Designing a minibinder against a DUF3168 domain-containing protein

A tyrosine on a β-strand was the landmark of this binding site, with charged and hydrophobic side chains on the strands nearby and a short loop just beyond it. The target was a DUF3168 domain-containing protein from Eggerthellaceae, possibly a single domain of it, and the binder was a 70-residue, three-helix miniprotein.

Target sequence: MDARELRRLLLETGMEVHYGHFTGDHPMPYLTYREVGTRDMSADNRALVRTRRWDIDLYTRGKQPEASAKVEALLDAHGIRFSATEYEAADGAFLQTVYEVRLMA

Starting binder sequence: SEEEEERERREARRKIQRLQELAKKLKKASKEERAELLKEIQRAVKENQNIPPYAKLQLESVQKVIKKYQ

Backbone model:
């Protein structure tokens, strides 16, 4: 799955989707996604399997279980395993939920 | 290795959580406590010079809180 396919998938949530991050204010909820690394599984000096690590960030005003449920249901429906961590902004302006996923390249 | 990646990610998460905790303490601090907390926060921000992309907005949020109390 490449970046274009991932974007298309995330748009099924009905939220705005952007690569990277926004600067300045942006209406919530929204999603960003970002490639954070590539892994090769090597055997006998040859790369056999390549995975890409992605962060998918959900930004909400406060806790919005419906928004996280949409993202999680979509990932589950496509067999994409994830881990999630919530970060509450220190100024109280937003909640950021980071979904870490590994996808085959 | 995968173990090294997980360790690095866990360390980065702890650093951001530490900054968030310090910012919360700053909001509740007395005038006498504030100066020492600001020194501690500034030291912790210096330690996060190589901040992960997912943490950029969180660091910006912490900096907004710091600015209110300087």
């Amino acid at each position: 799955m490449d970046a274009r396919e991932l974007r298309r998938l995330l748009l099924e949530t009905g939220m705005e989707v952007h690569y990277g991050h926004f600067t300045g204010d942006h209406p919530m909820p929204y999603l960003t996604y970002r490639e954070v690394g590539t892994r090769d599984m090597s055997a006998d000096n040859r790369a056999l399997v390549r995975t890409r690590r992605w962060d998918i960030d959900l930004y909400t005003r406060g806790k919005q279980p419906e928004a996280s449920a949409k993202v999680e249901a979509l990932l589950d429906a496509h067999g994409i395993r994830f881990s999630a961590t919530e970060y509450e902004a220190a100024d109280g302006a937003f909640l950021q939920t980071v979904y870490e996923v590994r996808l085959m390249a | 290795s995968e173990e090294e990646e997980e360790r690095e990610r866990r360390e980065a998460r702890r650093k951001i959580q530490r900054l968030q905790e310090l910012a919360k303490k700053l909001k509740k601090a007395s005038k006498e406590e504030r100066a020492e907390l600001l020194k501690e926060i500034q030291r912790a921000v210096k330690e996060n010079q190589n901040i992960p992309p997912y943490a950029k907005l969180q660091l910006e949020s912490v900096q907004k809180v710091i600015k209110k109390y300087q």

That tyrosine was Tyr87. At the outset, the binder's first helix lay against it and reached the target's charged Arg53, Asp55 and Glu100. The loop before the binder's third helix also met Tyr87, while the third helix ran along the target's Phe94 and the loop from Ala89 to Asp91. All structures and outcomes here were model predictions, untested by experiment.

Mutations were always in the binder. Each trial was made from, and compared with, the best design up to that point, called the working design.

Trial 1. The S1N, I16A, Q20R and Y54R variant was predicted to bind far more weakly than the starting design. The binder's Ile16 and Tyr54 had both rested against target Tyr87, Tyr54 also against Val98, and Gln20 had hydrogen-bonded to the backbone of target Glu88. Ser1 had only grazed the target. No reliable bound structure emerged for the variant. Stripping hydrophobic cover from Tyr87 was a plausible cause, but the four mutations could not be separated, and none was kept.

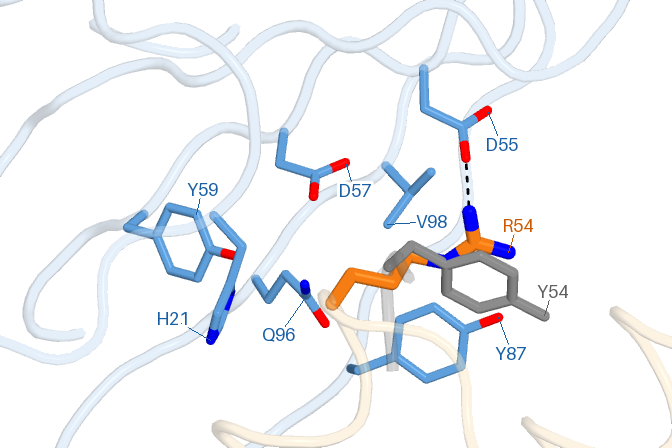
Y54R is shown near target Tyr87, Gln96 and Val98, with the old side chain in gray, the new one in orange and target residues in blue. These views use one predicted model apiece and draw its polar contacts as dashes; the description keeps to bonds found in a majority of the models.

Trial 2. The S1T variant was, in the model, about as good a binder as the working design. Ser1, at the binder's tip, had brushed target Arg39, and Thr1 hydrogen-bonded to it through the backbone. Binder Arg13 also gained a salt bridge to target Glu100. Such exposed polar contacts compete with water, which may explain their small return. Serine stayed.

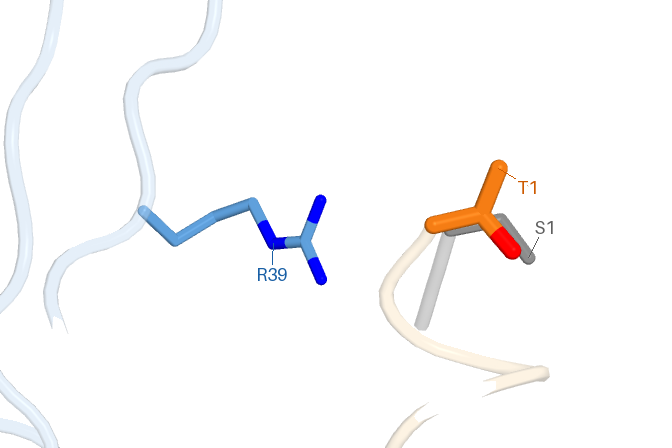
S1T is shown beside target Arg39.

Trial 3. Given E5P, L57S, Q58I and S61Q, the model expected greatly diminished binding. Binder Glu5 had paired with target Arg53 and Arg102. In the third helix, Leu57 had lain against target Tyr59 and Phe94, Gln58 had hydrogen-bonded to Gln96 and the Tyr87 backbone, and Ser61 had bonded to the loop at Ala90 and Asp91. The model could not place the variant with confidence, so no new contacts could be read. Proline may have disturbed the first helix while the other mutations disrupted the third helix's binding face. The set was dropped.

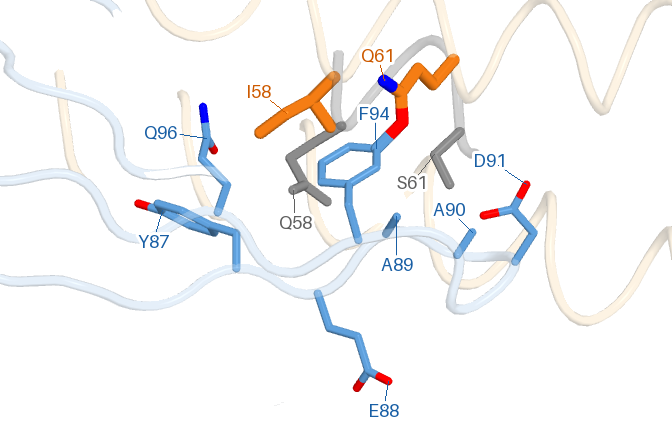
Q58I and S61Q are shown with target Tyr87, Ala90, Asp91, Phe94 and Gln96.

Trial 4. Q20I was predicted to favor complex formation strongly. In the first helix, Gln20 gave up its hydrogen bond to the backbone of target Glu88, and Ile20 settled against Tyr87. Binder Gln17 also came to rest on that ring, while Lys24 gained a salt bridge to target Glu88 and contact with Ala90. A hydrophobic side chain beside an aromatic ring, together with these neighboring gains, apparently outweighed the lost bond. This became the working design.

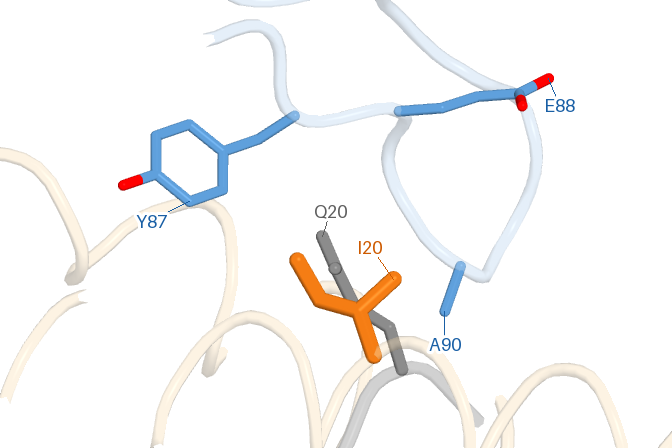
Q20I is shown with target Tyr87, Glu88 and Ala90.

Trial 5. For the Q17S, K27I, Y54F and L57Y variant, the modelled interface bound less well. The binder adopted a different pose. Ser17 still touched target Tyr87 and bonded to Gln96, but Ile27 traded a hydrogen bond to the Ala90 backbone for contact with target Phe22 and Gly24. Phe54 only skimmed Val36, having left Tyr87, Gln96 and Val98, and Tyr57 lay against His21 instead of Tyr59 and Phe94. The new contacts seemed a poor exchange, though no single mutation could be blamed. All four were discarded.

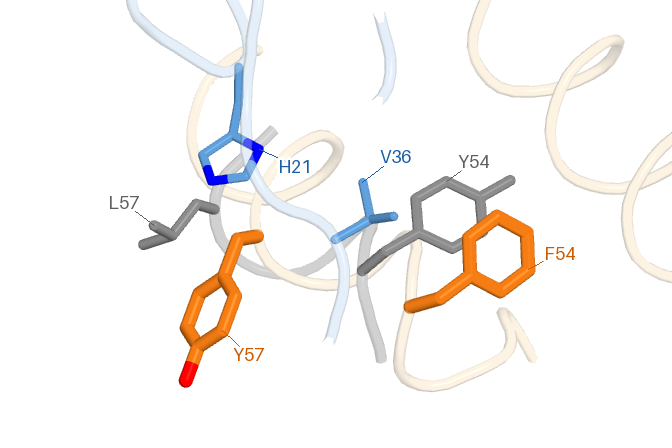
Y54F and L57Y are shown near target His21 and Val36, with the old binder overlaid on the new pose.

Trial 6. The K24L variant was expected to show much weaker binding than the working design. Lys24, in the first helix, had touched target Glu88 and Ala90 and formed a salt bridge with the glutamate. Leucine could not supply that charge, and the binder moved to another pose, with Leu24 against target Phe22, Asp25 and Phe94. The charge pair may have helped hold the helix in register, so hydrophobicity was no general recipe along this face. Lysine was retained.

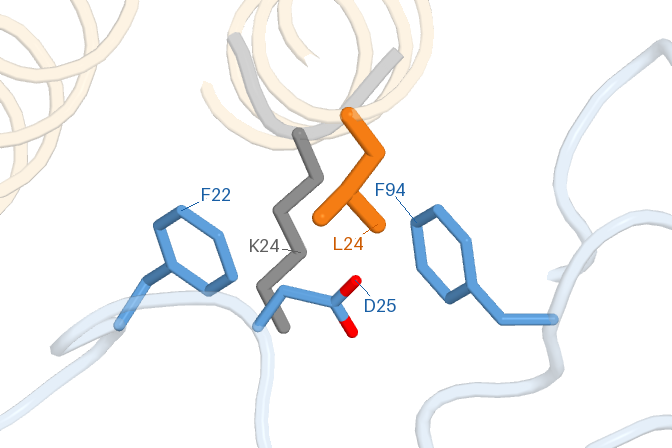
K24L is shown with target Phe22, Asp25 and Phe94, with the old binder superimposed on the new pose.

Trial 7. The Q58R variant was computed to be a far worse binder than the working design. Like the glutamine in the third helix, Arg58 contacted target Tyr87 and Phe94 and bonded to Gln96, but it lacked the hydrogen bond to the Tyr87 backbone. Binder Ile16 and Ile20 also came away from Tyr87, and a new salt bridge from Lys64 to target Asp25 did not compensate. The compact amide, able both to donate and to accept hydrogen bonds, probably fitted this strand edge better than a long cation. Gln58 remained.

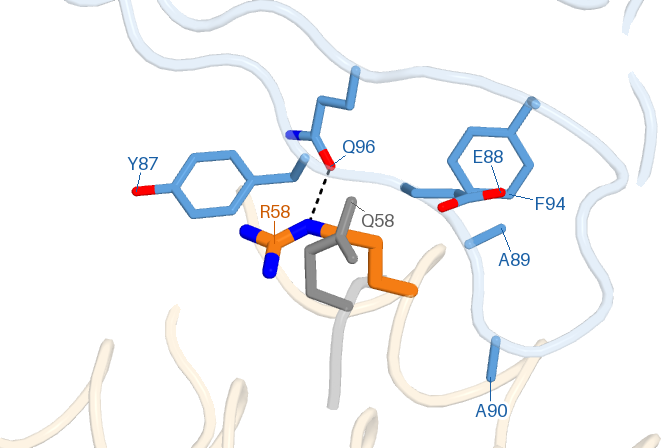
Q58R is shown with target Tyr87, Phe94 and Gln96.

Trial 8. With Y54M, the model anticipated diminished binding. In the binder's loop, Met54 preserved the contact with target Tyr87 and the backbone hydrogen bond to Gln96, but lost Val98. Contacts along the first helix were reshuffled too, with binder Arg13 gaining a salt bridge to target Asp55 while Glu2 and Glu5 each lost one. A flexible chain presumably covered this patch less well than a broad ring, and the mutation was not kept.

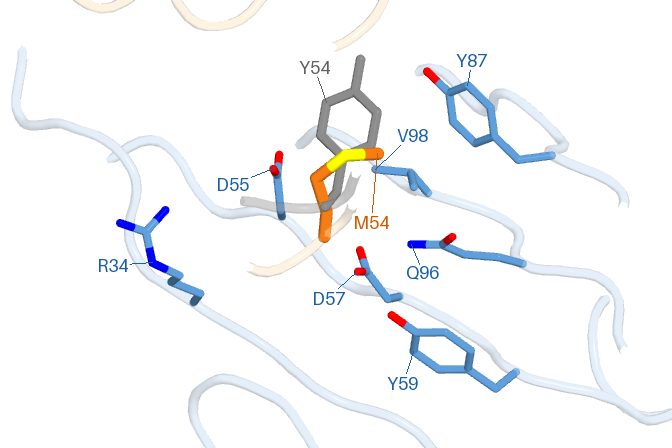
Y54M is shown with target Tyr87, Gln96 and Val98.

Trial 9. Y54R, this time alone, likely disfavored complex formation according to the model. Arg54 kept the backbone bond to target Gln96 and the contact with Val98, and added a salt bridge to Asp55, yet it no longer lay against Tyr87. Methionine and arginine had each retained only one of tyrosine's two packing partners, suggesting that the ring's shape mattered more than an extra charge pair. Tyr54 stayed.

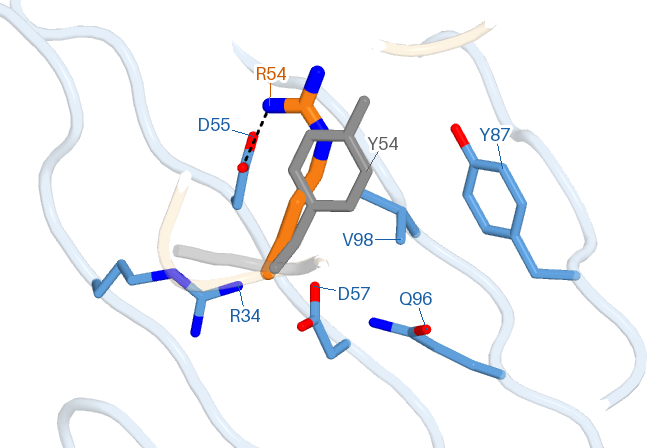
Y54R is shown with target Asp55, Tyr87, Gln96 and Val98.

Trial 10. For the A55L variant, the interface was predicted to bind better. Ala55, in the same binder loop, had made no lasting contact, and Leu55 only just reached target Gln96. Farther off, binder Arg9 gained contact with target Val36 and Arg10 paired with Glu100, while Glu2 and Glu5 lost salt bridges and Arg13 approached the like-charged target Arg34. These contacts did not clearly explain the gain, although leucine may have steadied the loop. A55L joined the working design.

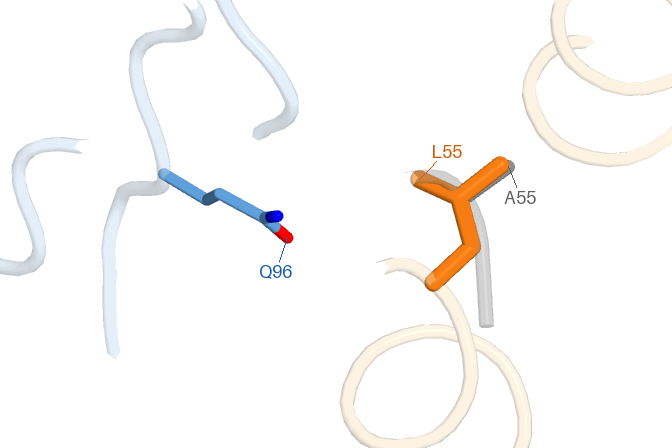
A55L is shown beside target Gln96.

Trial 11. The P53Q variant was predicted to bind on par with the working design. Binder Pro53 had rested on target His21, whereas Gln53 found no regular partner. Binder Glu2 and Glu5 regained salt bridges as Arg10 lost its own. Neither proline's rigidity nor its contact at the edge of the site appeared essential, but with nothing gained, it stayed.

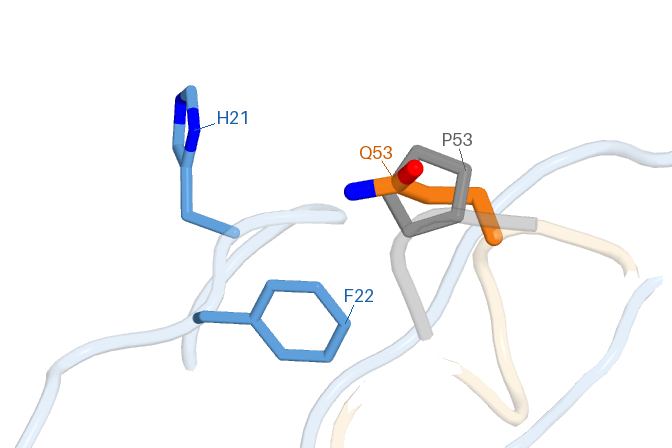
P53Q is shown near target His21 and Phe22.

Trial 12. The K27A variant was, by prediction, about as good a binder as the working design. Lys27, late in the first helix, had hydrogen-bonded to the backbone of target Ala90, and alanine lost touch with the target. Elsewhere, binder Leu55 picked up contact with target Tyr87 and salt bridges shifted again. The lysine's bond seemed to be worth little, in contrast to the nearby Lys24 interaction. The mutation was not adopted.

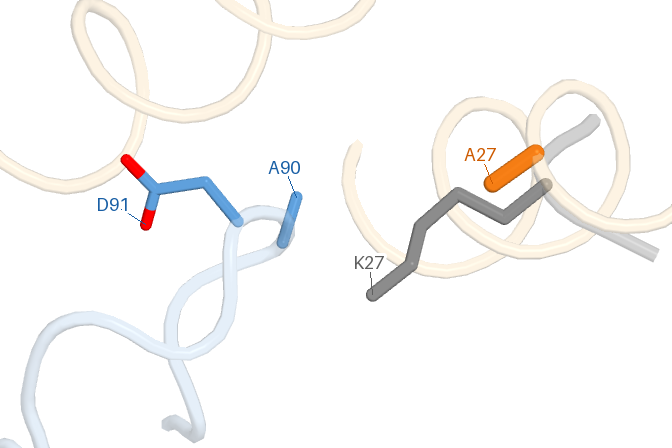
K27A is shown near target Ala90 and Asp91.

Trial 13. Given K27R, the model expected essentially unaltered binding. Arg27 preserved the hydrogen bond to the backbone of target Ala90 and added contact with Asp91, while the distant salt bridges rearranged as they had with P53Q. Since shortening and enlarging the side chain both made little difference, this position appeared tolerant. Lys27 was left in place.

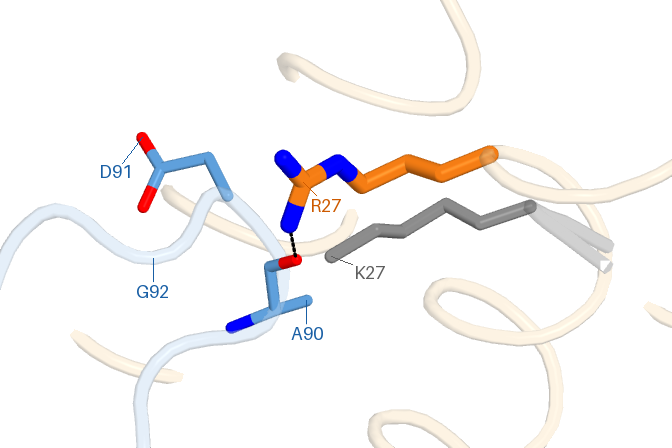
K27R is shown with target Ala90, Asp91 and Gly92.

Trial 14. S61I was computed to disfavor complex formation strongly. In the third helix, Ser61 had nestled against target Ala89 and hydrogen-bonded to the backbones of Ala90 and Asp91 and to the Asp91 side chain. Ile61 touched Ala90, Asp91 and Phe94 but made none of those bonds. Replacing a small hydroxyl with branched hydrocarbon probably left the loop's polar groups covered and unsatisfied. Serine was kept.

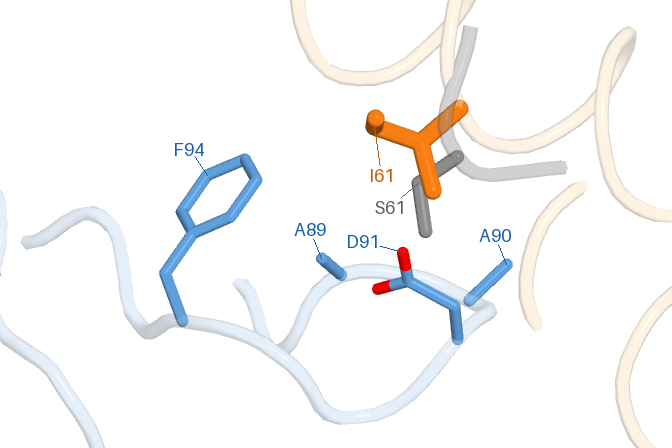
S61I is shown with target Ala89, Ala90, Asp91 and Phe94.

Trial 15. For the R10K, R13F, S30P and I41L variant, the modelled interface bound better. In the first helix, Arg13 had touched target Tyr87 and paired with Asp55 and Glu100, but had also sat near the positive Arg34. Phe13 gave up those charge interactions and lay across Tyr87 and Val98. Lys10 lost its predecessor's salt bridge to Glu100, while binder positions 30, in a loop, and 41, in the second helix, stayed clear of the target. Binder Ile16 and Gln58 ceased packing against Tyr87, and Ile20 left Ala90. Hydrophobic burial and relief of repulsion at position 13 offered a plausible explanation, but no variant isolated it. All four mutations entered the working design.

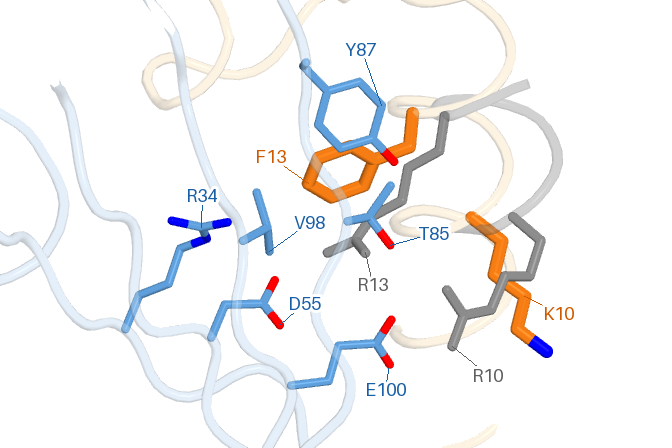
R13F and R10K are shown with target Arg34, Asp55, Tyr87, Val98 and Glu100.

Trial 16. The E2T, F13H, A23Q and K27G variant was expected to bind far more weakly than the working design. Along the first helix, Thr2 kept contact with target Thr38 and added Gly37 and a bond to the Thr38 backbone. His13 still touched Tyr87 and Val98 and hydrogen-bonded to the tyrosine, and Gln23 pressed closer to Ala90. Gly27 lost the bond to Ala90, and binder Lys24 lost its salt bridge to target Glu88. That broken pair, a more polar ring at position 13 or a helix loosened by glycine could each have contributed. None of the mutations was kept.

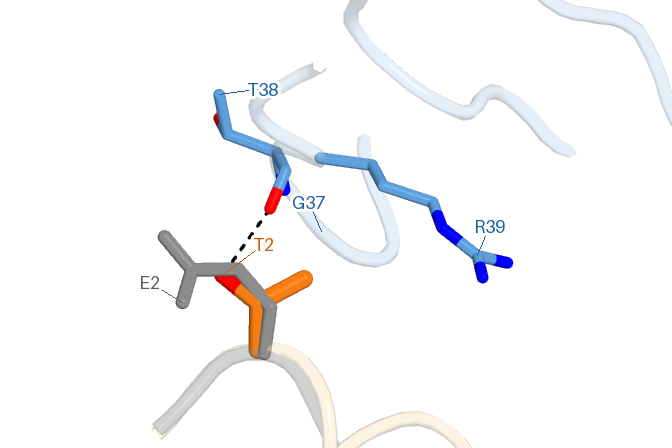
E2T is shown with target Gly37, Thr38 and Arg39.

Trial 17. The Q58Y variant was predicted to be a much worse binder than the working design. Tyr58 spread over target Tyr87, Ala89, Phe94 and Gln96 and still bonded to Gln96, but like arginine it lacked glutamine's bond to the Tyr87 backbone. Binder Tyr54 also lost its backbone hydrogen bonds to target Tyr59 and Gln96. The larger ring seemed to gain packing at the expense of the surrounding polar network, and it was rejected.

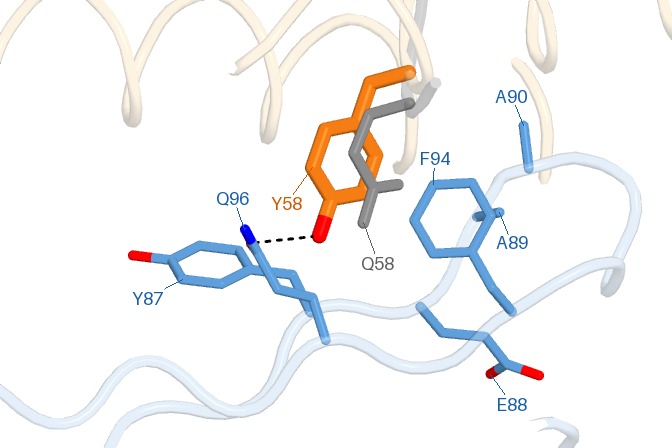
Q58Y is shown with target Tyr87, Ala89, Phe94 and Gln96.

Trial 18. Given Q17Y, I20Y, P53E and S61V, the model expected sharply diminished binding. Tyr17 and Glu53 kept their predecessors' contacts with target Tyr87 and His21, respectively. Ile20 had by then only grazed Glu88, whereas Tyr20 lay against Ala89 and Ala90. Val61 touched that loop and Phe94 without any of serine's hydrogen bonds. The salt bridge from binder Lys24 and both backbone bonds from Tyr54 also vanished. The resemblance to S61I made valine a suspect, though the added rings may also have crowded the interface. The set was discarded.

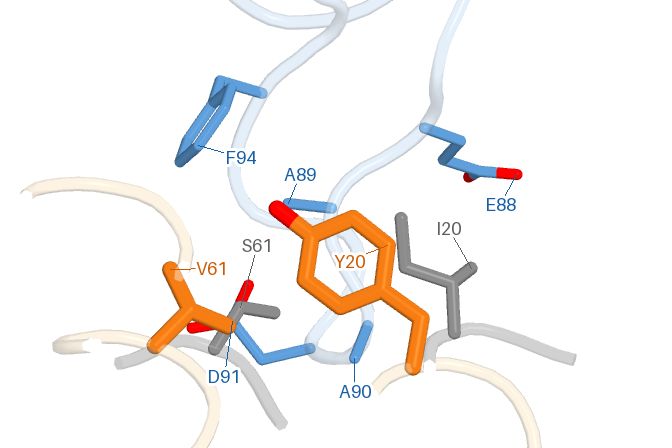
S61V and I20Y are shown with target Glu88, Ala89, Ala90, Asp91 and Phe94.

Trial 19. Q58F likely disfavored complex formation in the model. Phe58 contacted target Tyr87, Glu88, Ala89, Phe94 and Gln96, but could make neither of glutamine's hydrogen bonds. Binder Tyr54 lost its backbone bond to target Gln96, and Ser61 its bonds to Asp91. The contacts did not explain why the predicted penalty was milder than with tyrosine. Every single replacement here had lost the bond to the Tyr87 backbone, suggesting that it mattered more than broad packing. Glutamine stayed.

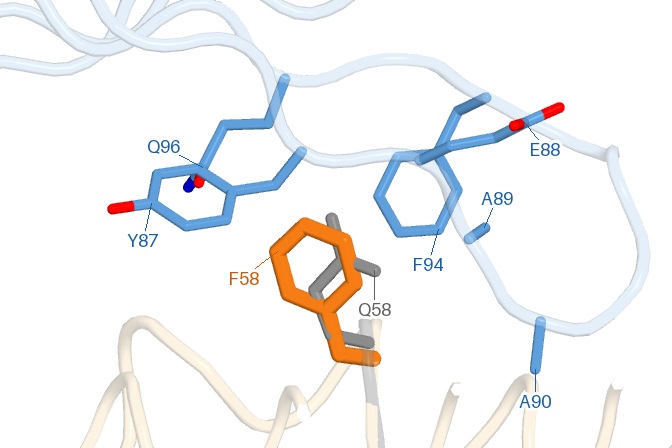
Q58F is shown with target Tyr87, Glu88, Ala89, Phe94 and Gln96.

The best design overall was that of trial 15, carrying R10K, R13F, Q20I, S30P, I41L and A55L. It had a confidently modelled interface and was predicted to bind far better than the starting design.

Final binder sequence: SEEEEERERKEAFRKIQRLIELAKKLKKAPKEERAELLKELQRAVKENQNIPPYLKLQLESVQKVIKKYQ

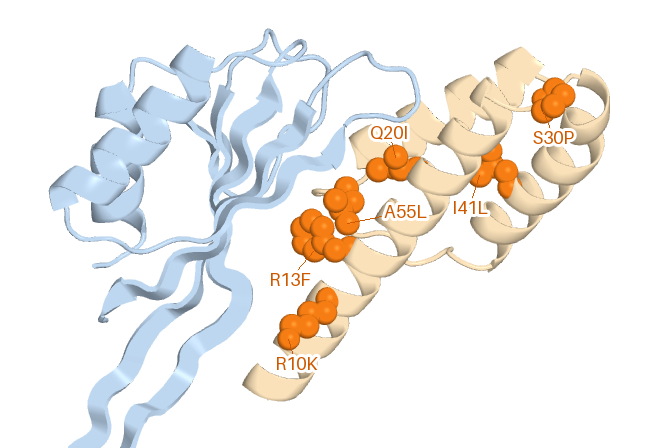
The final complex is shown with the target in pale blue, the binder in pale orange and the side chains that differ from the start as orange spheres.

For this target, the predictions favored hydrophobic cover around Tyr87 and Val98, bordered by well-placed polar groups. Binder Phe13 supplied that cover in the final design, though it was never tried alone. Isoleucine at binder position 20 and leucine at 55 each improved predicted binding, despite little direct contact in the end, and tyrosine was preferred to the flexible side chains tried at 54.

The polar positions appeared the most demanding. The model favored a positive Lys24 opposite target Glu88, Gln58 bonding to target Gln96 and the Tyr87 backbone, and a small, hydrogen-bonding Ser61 at the Ala90–Asp91 loop. Binder Leu57 against target Tyr59 and Phe94, Val65 against that loop, and the salt bridges of Glu6 and Arg9 to target Arg53, Asp55 and Glu100 rounded out the interface, although none was tested singly. Binder positions 1, 27 and 53 tolerated the single changes tried. The predictions argued against removing the charge at 24, putting arginine or an aromatic ring at 58, or placing a branched hydrophobic side chain at 61, even where the replacement made new contacts.